Client: The target here is an FHA domain-containing protein from Ahniella, and the sequence may be one domain of it. The binder is a minibinder of 94 residues.
Target sequence: MLRIRIRFLSGSKEGTVEVFPTARYDCLYFGRDASCDVRFHPDQDPMVSRNHAVLEWRPQDGPQPVRVLLSDLLSSNGTFLNDRPVREATVVFSGDLVRFGRGGPLVRIELERAEPRDGEERPAVRQTQEMPRAEVADTQRRKIPNEP
Starting binder sequence: LRRAIEKLVSYIEKGDAESVGRELSYLEQAGLSEEQLEELARGTLAAMVDMPAEELSKEVFEIVESSLRIIFENHGVSIERFFPSIRFIARLLQ

Backbone model:
Amino acid sequence: MLRIRIRFLSGSKEGTVEVFPTARYDCLYFGRDASCDVRFHPDQDPMVSRNHAVLEWRPQDGPQPVRVLLSDLLSSNGTFLNDRPVREATVVFSGDLVRFGRGGPLVRIELERAEPRDGEERPAVRQTQEMPRAEVADTQRRKIPNEP
Amino acid sequence: LRRAIEKLVSYIEKGDAESVGRELSYLEQAGLSEEQLEELARGTLAAMVDMPAEELSKEVFEIVESSLRIIFENHGVSIERFFPSIRFIARLLQ
């Protein structure tokens, strides 16, 4: 099972890390709005739109690696992946850098393996999917019980 | 086109589905360049992405989405780059 770590490299939350298990989320919304999963400061991060971008992943259709896709939600100042503008859904790999707005906050996306819980040890492929390598690494569901 | 988009945004914010449909019908026949199509989709969809969920009209969203699909199809241009924003707005209306 993989966890997505959002490491803030600049902006109002610089130096913090937020962790999102892929079993509990099927997407992550980034923005200043209170409903976003990865929330930016409403006043100190003005380049970030209320609903700025989304990371999405899909359940696996077999042994193939799960892809994590980044999309811009028509933000006022754009979303940049490794300094390139995101114009359509784009695959993200561990270590990639995402900037929210030109001149805005920078985060690094880190994909890491997590230990299965006791009694819920890693079901084989019955997890919503799992992946073999760092290049691709996981799976999700659309509705994960959480409070976004 | 900018003026038309400004009117559409105003009608979208007011929930005025009839006016939204009328303006989009006119634009369907106007012969738009690919750049203008993207400008139209961005302007109308971004307005809805920024609206509080309780202010967003489901009828307006349905008209905008269906009209944009028709307009893009008539011009042979893919609307796929806007699907993440369309999905987000649809989630707000659930």
What kind of protein is the target, and where does the binder sit?

Consultant: FHA domains are best known for recognising phosphothreonine in partner proteins. The modelled site combines strand residues (target Cys27, Tyr29, Val54, Glu56, Ser71 and Asp72) with loop residues (target Asp26, Arg50, Asn51, Leu73, Leu74, Arg87 and Glu88). It therefore offers greasy leucines, a tyrosine, polar groups and charges of both signs. The binder meets it with helix 3 and helix 5.

Client: How far can the verdicts be trusted?

Consultant: They are computed, not measured: the structures are models, and each statement about binding rests on a score predicted for the modelled interface. Whether any design really binds is unknown.

Client: Start with helix 3. What does Asp50→Trp do to the starting design?

Consultant: Predicted binding is reduced, so the starting design stays the best. Binder Asp50 uses its backbone to hydrogen-bond target Arg50, and Trp50 keeps that bond. The new side chain also hydrogen-bonds the backbone of target Leu74 and rests on target Ser76. What disappears is the neighbouring backbone bond from binder Val49 to target Asn51. Perhaps the bulky tryptophan disturbs that neighbour, and its own contacts don't compensate.

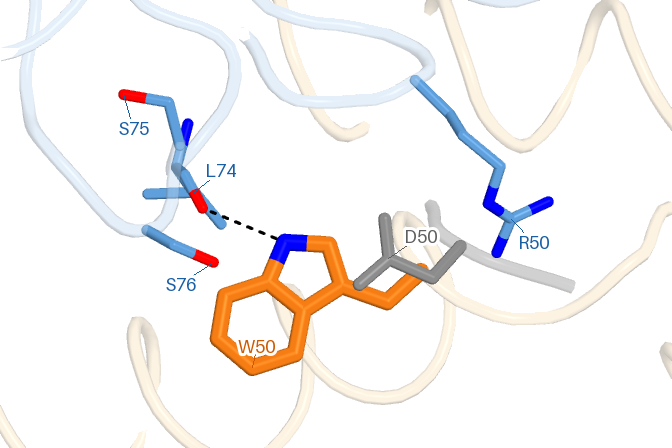
Close-up of binder Asp50→Trp, with the old side chain in gray, the new one in orange and target Arg50, Leu74, Ser75 and Ser76 in blue. Here and below, any dashes link polar atoms that lie close in one sampled model; the discussion ignores those that don't recur across predictions.

Client: Next, Arg69→Lys/Asn74→Lys/Phe88→Glu, the first two on helix 4 and the third on helix 5?

Consultant: The predicted effect is strongly negative, and the starting design is kept. Neither helix 4 position has a lasting contact with the target, before or after. Binder Phe88 lies against target Tyr29, Asn51 and Leu73, and Glu88 still reaches all three. Two hydrogen bonds vanish nearby, from binder Asp50 to target Arg50 and from binder Arg91 to target Tyr29. A charged side chain probably suits the tyrosine and leucine less well than an aromatic ring, though the three substitutions were not separated.

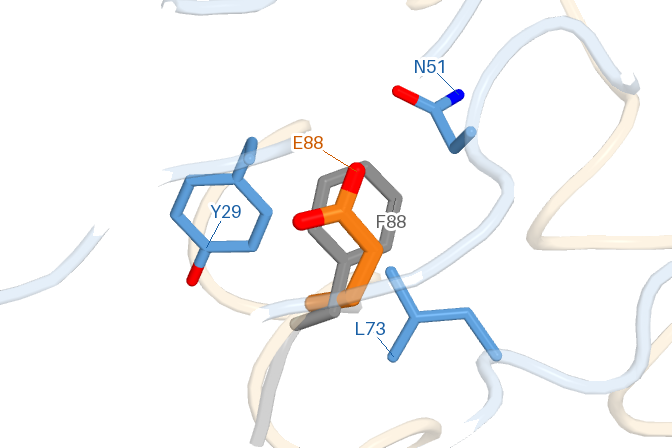
Close-up of binder Phe88→Glu beside target Tyr29, Asn51 and Leu73.

Client: And Val49→Phe alone, on helix 3?

Consultant: A large predicted loss, so this one is dropped. Binder Val49 contributes a backbone hydrogen bond to target Asn51. Phe49 instead spreads over target Asn51, Leu73 and Leu74, and the bond is gone. More greasy contact does not rescue the design; the larger side chain may simply be too big for the backbone to stay where it was.

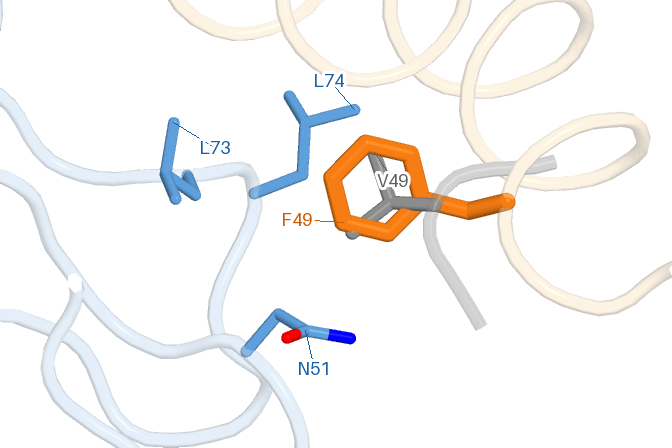
Close-up of binder Val49→Phe with target Asn51, Leu73 and Leu74.

Client: What about Arg81→Asp/Phe82→Tyr/Gln94→Trp, two on helix 5 and one in the loop at the chain's end?

Consultant: Predicted binding is weaker, and the starting design remains the reference. Binder Arg81 sits near target Arg87, positive beside positive. Asp81 instead lies near target Glu88, negative beside negative, so one likely repulsion replaces another. Tyr82 still rests on target Leu74 as Phe82 did, and position 94 makes no lasting contact either way. The contacts do not show which substitution costs most.

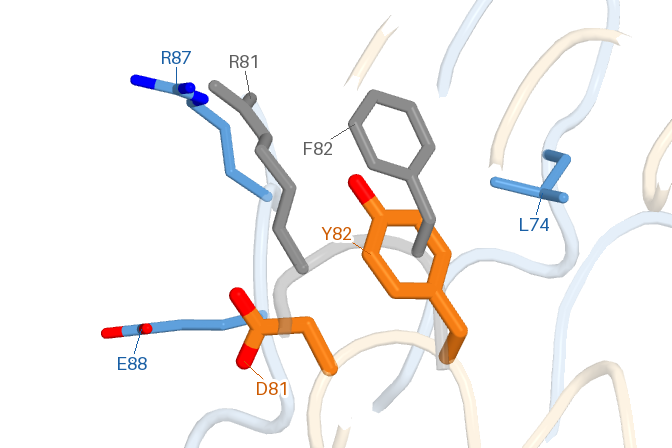
Close-up of binder Arg81→Asp and Phe82→Tyr near target Leu74, Arg87 and Glu88.

Client: Then Leu8→Ala/Val9→Ile/Met51→Ile, with two changes on helix 1 and one in a loop?

Consultant: This too is a predicted loss, and nothing is carried forward. The helix 1 residues have no lasting contact with the target in either version. Binder Met51 has a slight contact with target Arg50, which Ile51 loses. That is a small change at the interface, and it does not clearly explain the result.

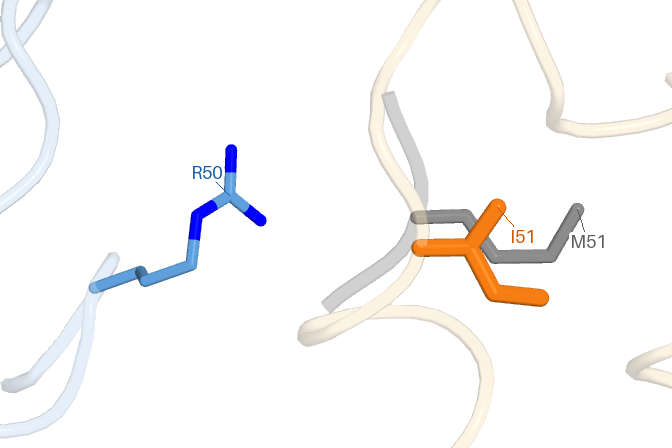
Close-up of binder Met51→Ile near target Arg50.

Client: How does Arg2→Glu/Ala46→Thr/Val49→Ser fare, on helix 1 and then twice on helix 3?

Consultant: Predicted binding is reduced, leaving the starting design in place. Binder Ala46 rests on target Leu74, but Thr46 only grazes it. Ser49 loses the backbone hydrogen bond that Val49 makes to target Asn51 and keeps just a light touch. Position 2 is away from the interface, and the whole binder shifts in the model. Swapping alanine for a more polar side chain against a leucine may contribute, but the trio cannot be untangled.

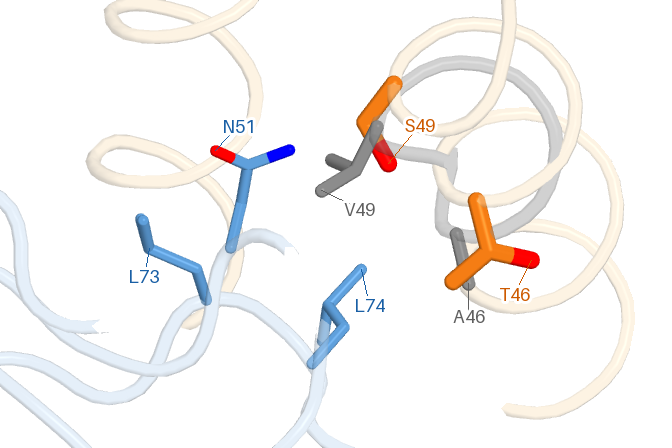
Close-up of binder Val49→Ser and Ala46→Thr with target Asn51, Leu73 and Leu74.

Client: Consider Asp50→Leu/Pro52→Lys/Phe88→Ile, on helix 3, the following loop and helix 5.

Consultant: Predicted binding is much weaker, and the design is set aside. Leu50 keeps the backbone hydrogen bond to target Arg50, and Lys52, like Pro52, touches that arginine only lightly. Ile88 still meets target Tyr29, Asn51 and Leu73. However, the pose moves, and two hydrogen bonds are lost: binder Val49 to target Asn51, and binder Arg91 to target Tyr29. Binder Arg87 gains contact with target Gln140. Isoleucine is greasy but not aromatic, which may matter beside the tyrosine, although the blame could be shared.

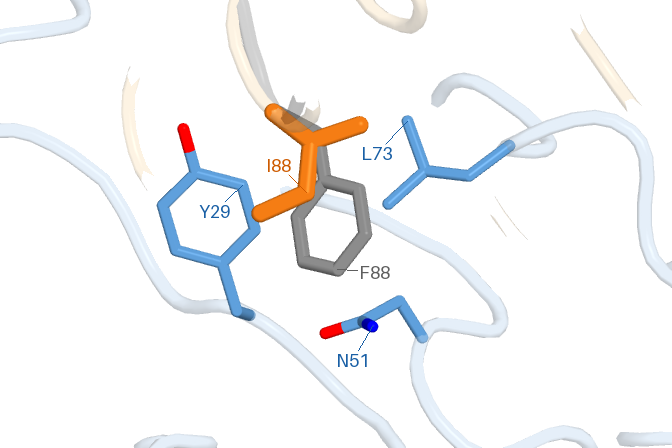
Close-up of binder Phe88→Ile with target Tyr29, Asn51 and Leu73, the old binder laid onto the new pose.

Client: And Ser85→Val by itself, on helix 5?

Consultant: Predicted binding is improved, and Val85 is carried forward in the best design so far. Binder Ser85 rests on target Leu74, whereas Val85 covers both target Leu73 and Leu74. The hydrogen bond from binder Arg91 to target Tyr29 drops out, yet the balance is still favorable. The likely reason is that a larger, greasy side chain suits two leucines better than a small polar one.

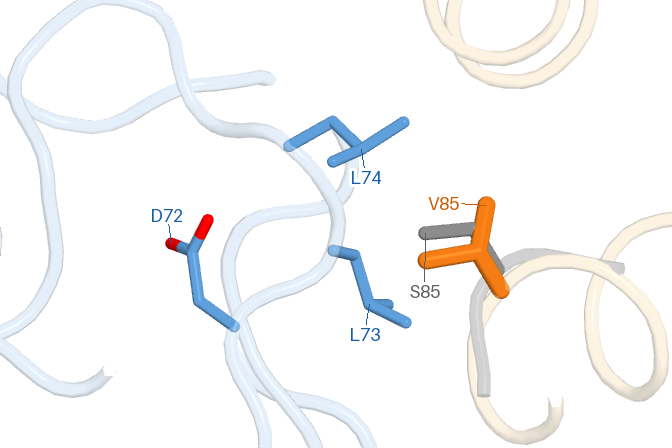
Close-up of binder Ser85→Val with target Asp72, Leu73 and Leu74.

Client: With Val85 in place, what happens with Arg42→Phe/Phe88→Trp/Arg91→Lys, on helix 3 and twice on helix 5?

Consultant: There is a large predicted loss, so the Val85 design stands. The model no longer settles on a reliable placement for this binder, so its new contacts cannot be read. Before the change, binder Arg42 rests on target Leu74, Phe88 on target Tyr29, Asn51 and Leu73, and Arg91 on target Tyr29. All three contact residues change at once, and none can be singled out.

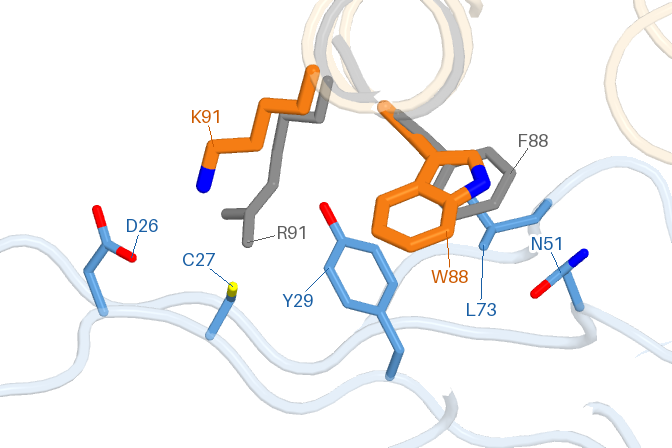
Close-up of binder Phe88→Trp and Arg91→Lys near target Asp26, Cys27, Tyr29, Asn51 and Leu73, the variant laid onto the earlier design's pose.

Client: What does Pro84→Phe do, one position before the valine?

Consultant: The predicted effect is strongly negative, and proline stays. Binder Pro84 sits against target Ser71, while Phe84 lies against target Glu56 instead. Binder Asp50 loses its backbone hydrogen bond to target Arg50, and the side chain of binder Arg81 loses its bond to the backbone of target Arg87. Binder Val49 gains contact with target Asn51, which is not enough. A big aromatic ring is probably too large for the spot that proline fills.

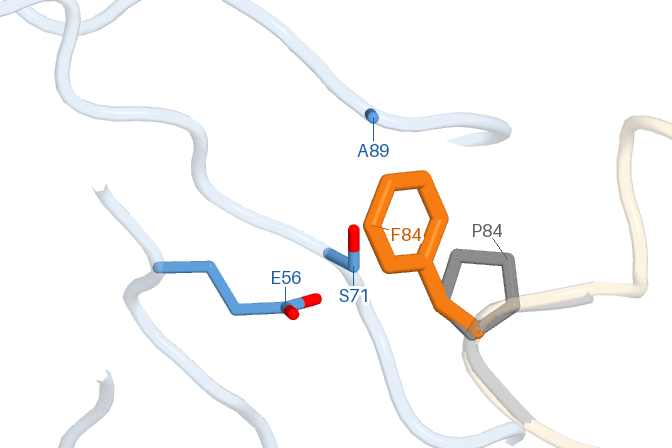
Close-up of binder Pro84→Phe with target Glu56, Ser71 and Ala89, the old binder laid onto the new pose.

Client: Now Phe88→His, with nothing else altered?

Consultant: Predicted binding is weaker, and Phe88 is retained. His88 still touches target Tyr29, Asn51 and Leu73, and after a shift in pose the side chain of binder Asp50 gains hydrogen bonds to target Asn51. Even so, the prediction falls. Histidine is aromatic but smaller and more polar than phenylalanine, which may make it a poorer partner for this mostly greasy patch.

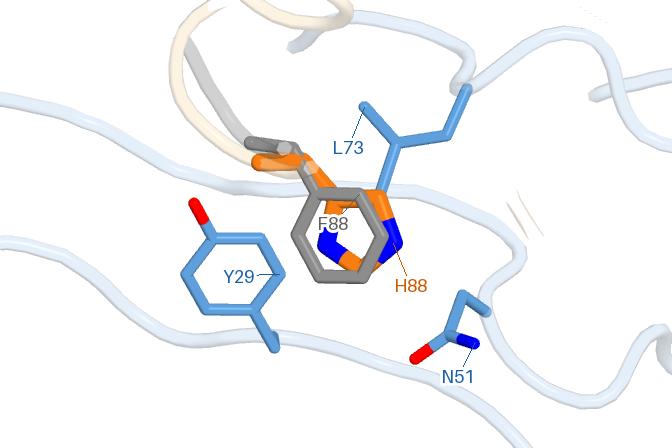
Close-up of binder Phe88→His with target Tyr29, Asn51 and Leu73.

Client: Then Glu13→Arg/Gly31→Arg/Glu55→Asp, on helix 1 and in two loops?

Consultant: There is a predicted gain, and all three substitutions join Val85 in the best design so far. None of these positions has a lasting contact with the target, before or after. The one visible difference is that binder Arg91 again hydrogen-bonds target Tyr29. That may help, but the contacts do not say how the substitutions bring it about, or which of them matters.

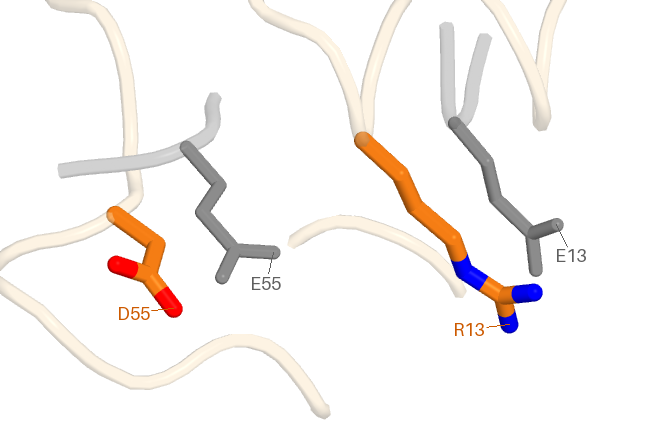
Close-up of binder Glu13→Arg and Glu55→Asp, where no target residue is close enough to be drawn.

Client: On that background, how does Phe82→Tyr do alone?

Consultant: Predicted binding is essentially unchanged, so the best design so far keeps Phe82. That phenylalanine rests on target Leu74; Tyr82 has a lighter contact, and the pose shifts. The two side chains share an aromatic ring, which may be why the exchange is tolerated.

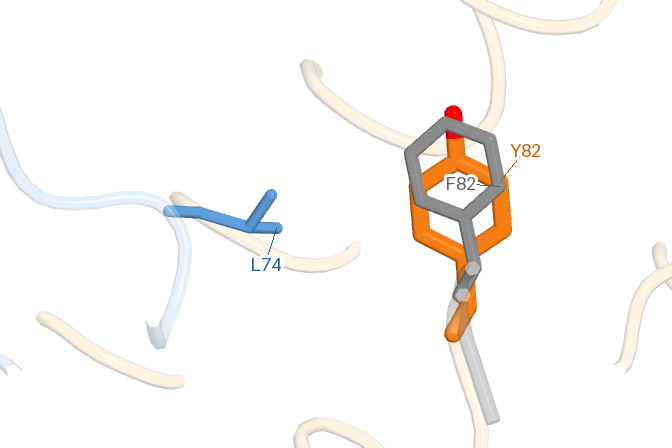
Close-up of binder Phe82→Tyr near target Leu74.

Client: And Arg42→Lys/Glu54→Asp/Arg81→Met, on helix 3, in a loop and on helix 5?

Consultant: The predicted effect is about neutral, and the substitutions are not adopted. Lys42 has less contact with target Leu74 than Arg42 does. Met81 loses the side-chain hydrogen bond to the backbone of target Arg87, but also removes a positive charge from beside that arginine. It lightly touches target Arg87 and Glu88. Those two effects may offset each other; position 54 has no lasting contact in either form.

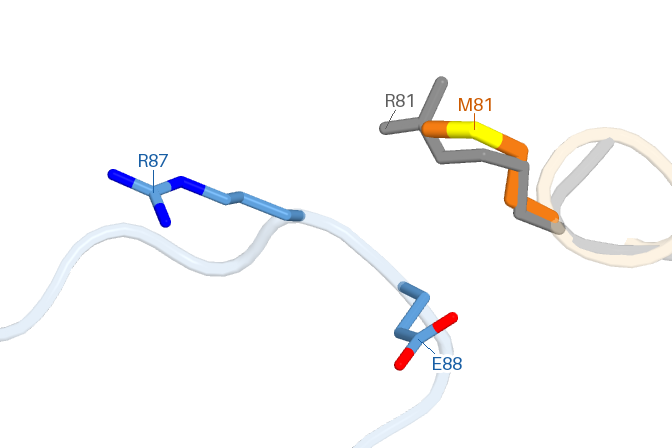
Close-up of binder Arg81→Met near target Arg87 and Glu88.

Client: What about Val49→Arg/Arg81→Lys/Arg87→Gln, on helix 3 and twice on helix 5?

Consultant: Predicted binding is far weaker, and the best design so far is untouched. Arg49 gains plenty: contact with target Asn51 and Leu73, and side-chain hydrogen bonds to the backbones of target Leu73 and Leu74. Against that, Val49's backbone bond to target Asn51 goes, binder Ala46 leaves target Leu74, and Lys81 keeps only light contact with target Arg87 and Glu88. Gln87 is uncharged, so it cannot keep the salt bridge that binder Arg87 forms with target Glu56. That is a plausible part of the loss, not a proven one.

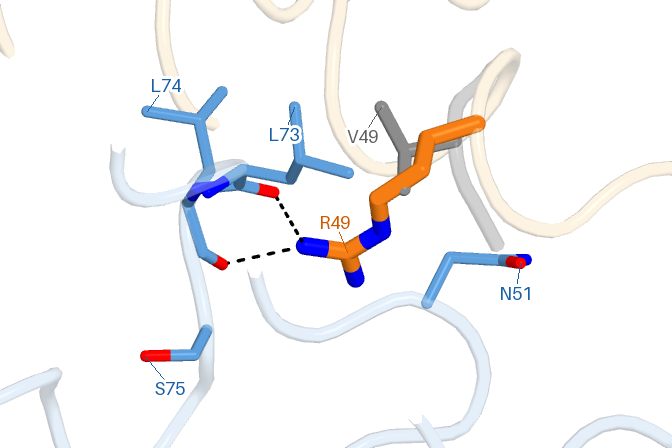
Close-up of binder Val49→Arg with target Asn51, Leu73, Leu74 and Ser75.

Client: And Arg42→Phe/Glu54→Tyr/Arg91→His, on helix 3, in a loop and on helix 5?

Consultant: Predicted binding is reduced, and the substitutions are rejected. Phe42 still rests on target Leu74, and position 54 stays clear of the target. His91 keeps its contact with target Tyr29 but loses the hydrogen bond that Arg91 makes there, and the pose shifts. That missing bond may account for some of the loss, though the three changes came together.

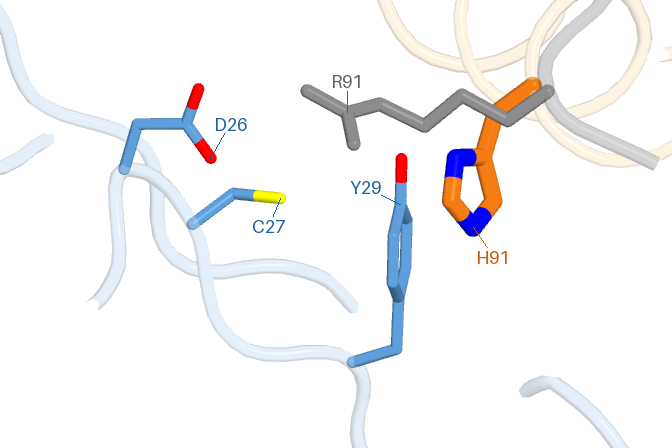
Close-up of binder Arg91→His with target Asp26, Cys27 and Tyr29.

Client: Which design comes out on top overall?

Consultant: The one carrying Ser85→Val plus Glu13→Arg/Gly31→Arg/Glu55→Asp. It is predicted to bind better than the starting design, and its modelled interface is confident.
Final binder sequence: LRRAIEKLVSYIRKGDAESVGRELSYLEQARLSEEQLEELARGTLAAMVDMPAEDLSKEVFEIVESSLRIIFENHGVSIERFFPVIRFIARLLQ

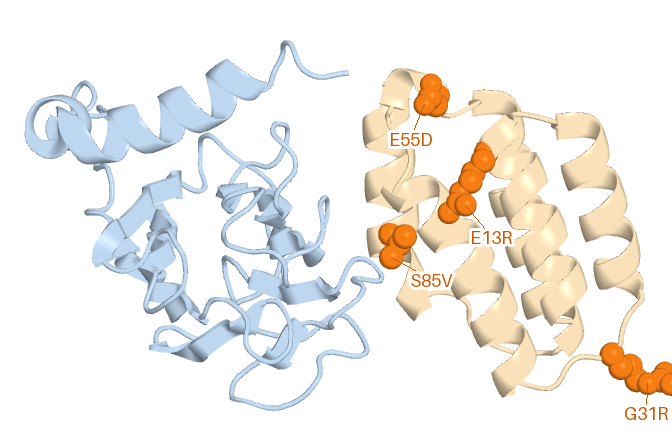
The whole final complex, target in pale blue and binder in pale orange, with the side chains that differ from the start shown as orange spheres.

Client: So what does this target want from a binder?

Consultant: The predictions favor a greasy surface against target Leu73 and Leu74, framed by a few well-placed polar contacts. At binder position 85, valine is the clearest lesson, since it gains alone. Position 88 favors phenylalanine: histidine alone weakens the prediction, and glutamate, isoleucine and tryptophan all appear in losing combinations. Position 84 favors compact proline over bulky phenylalanine.

On helix 3, position 49 favors valine, whose backbone bonds target Asn51. Phenylalanine there costs a lot even alone, and serine and arginine both sit in losing groups. Position 50 favors aspartate over tryptophan, and small, greasy alanine at 46 looks sensible, though threonine was never tested alone.

For charge, the predictions favor keeping arginine at 87, facing target Glu56, and at 91, beside target Tyr29; the evidence for both comes from mixed sets. Position 82 accepts phenylalanine or tyrosine. Positions 42 and 81 seem more forgiving, since lysine and methionine there came through together without a loss, but an acidic residue at 81, near target Glu88, is best avoided. The gain from positions 13, 31 and 55 is worth keeping as a set, with its cause left open.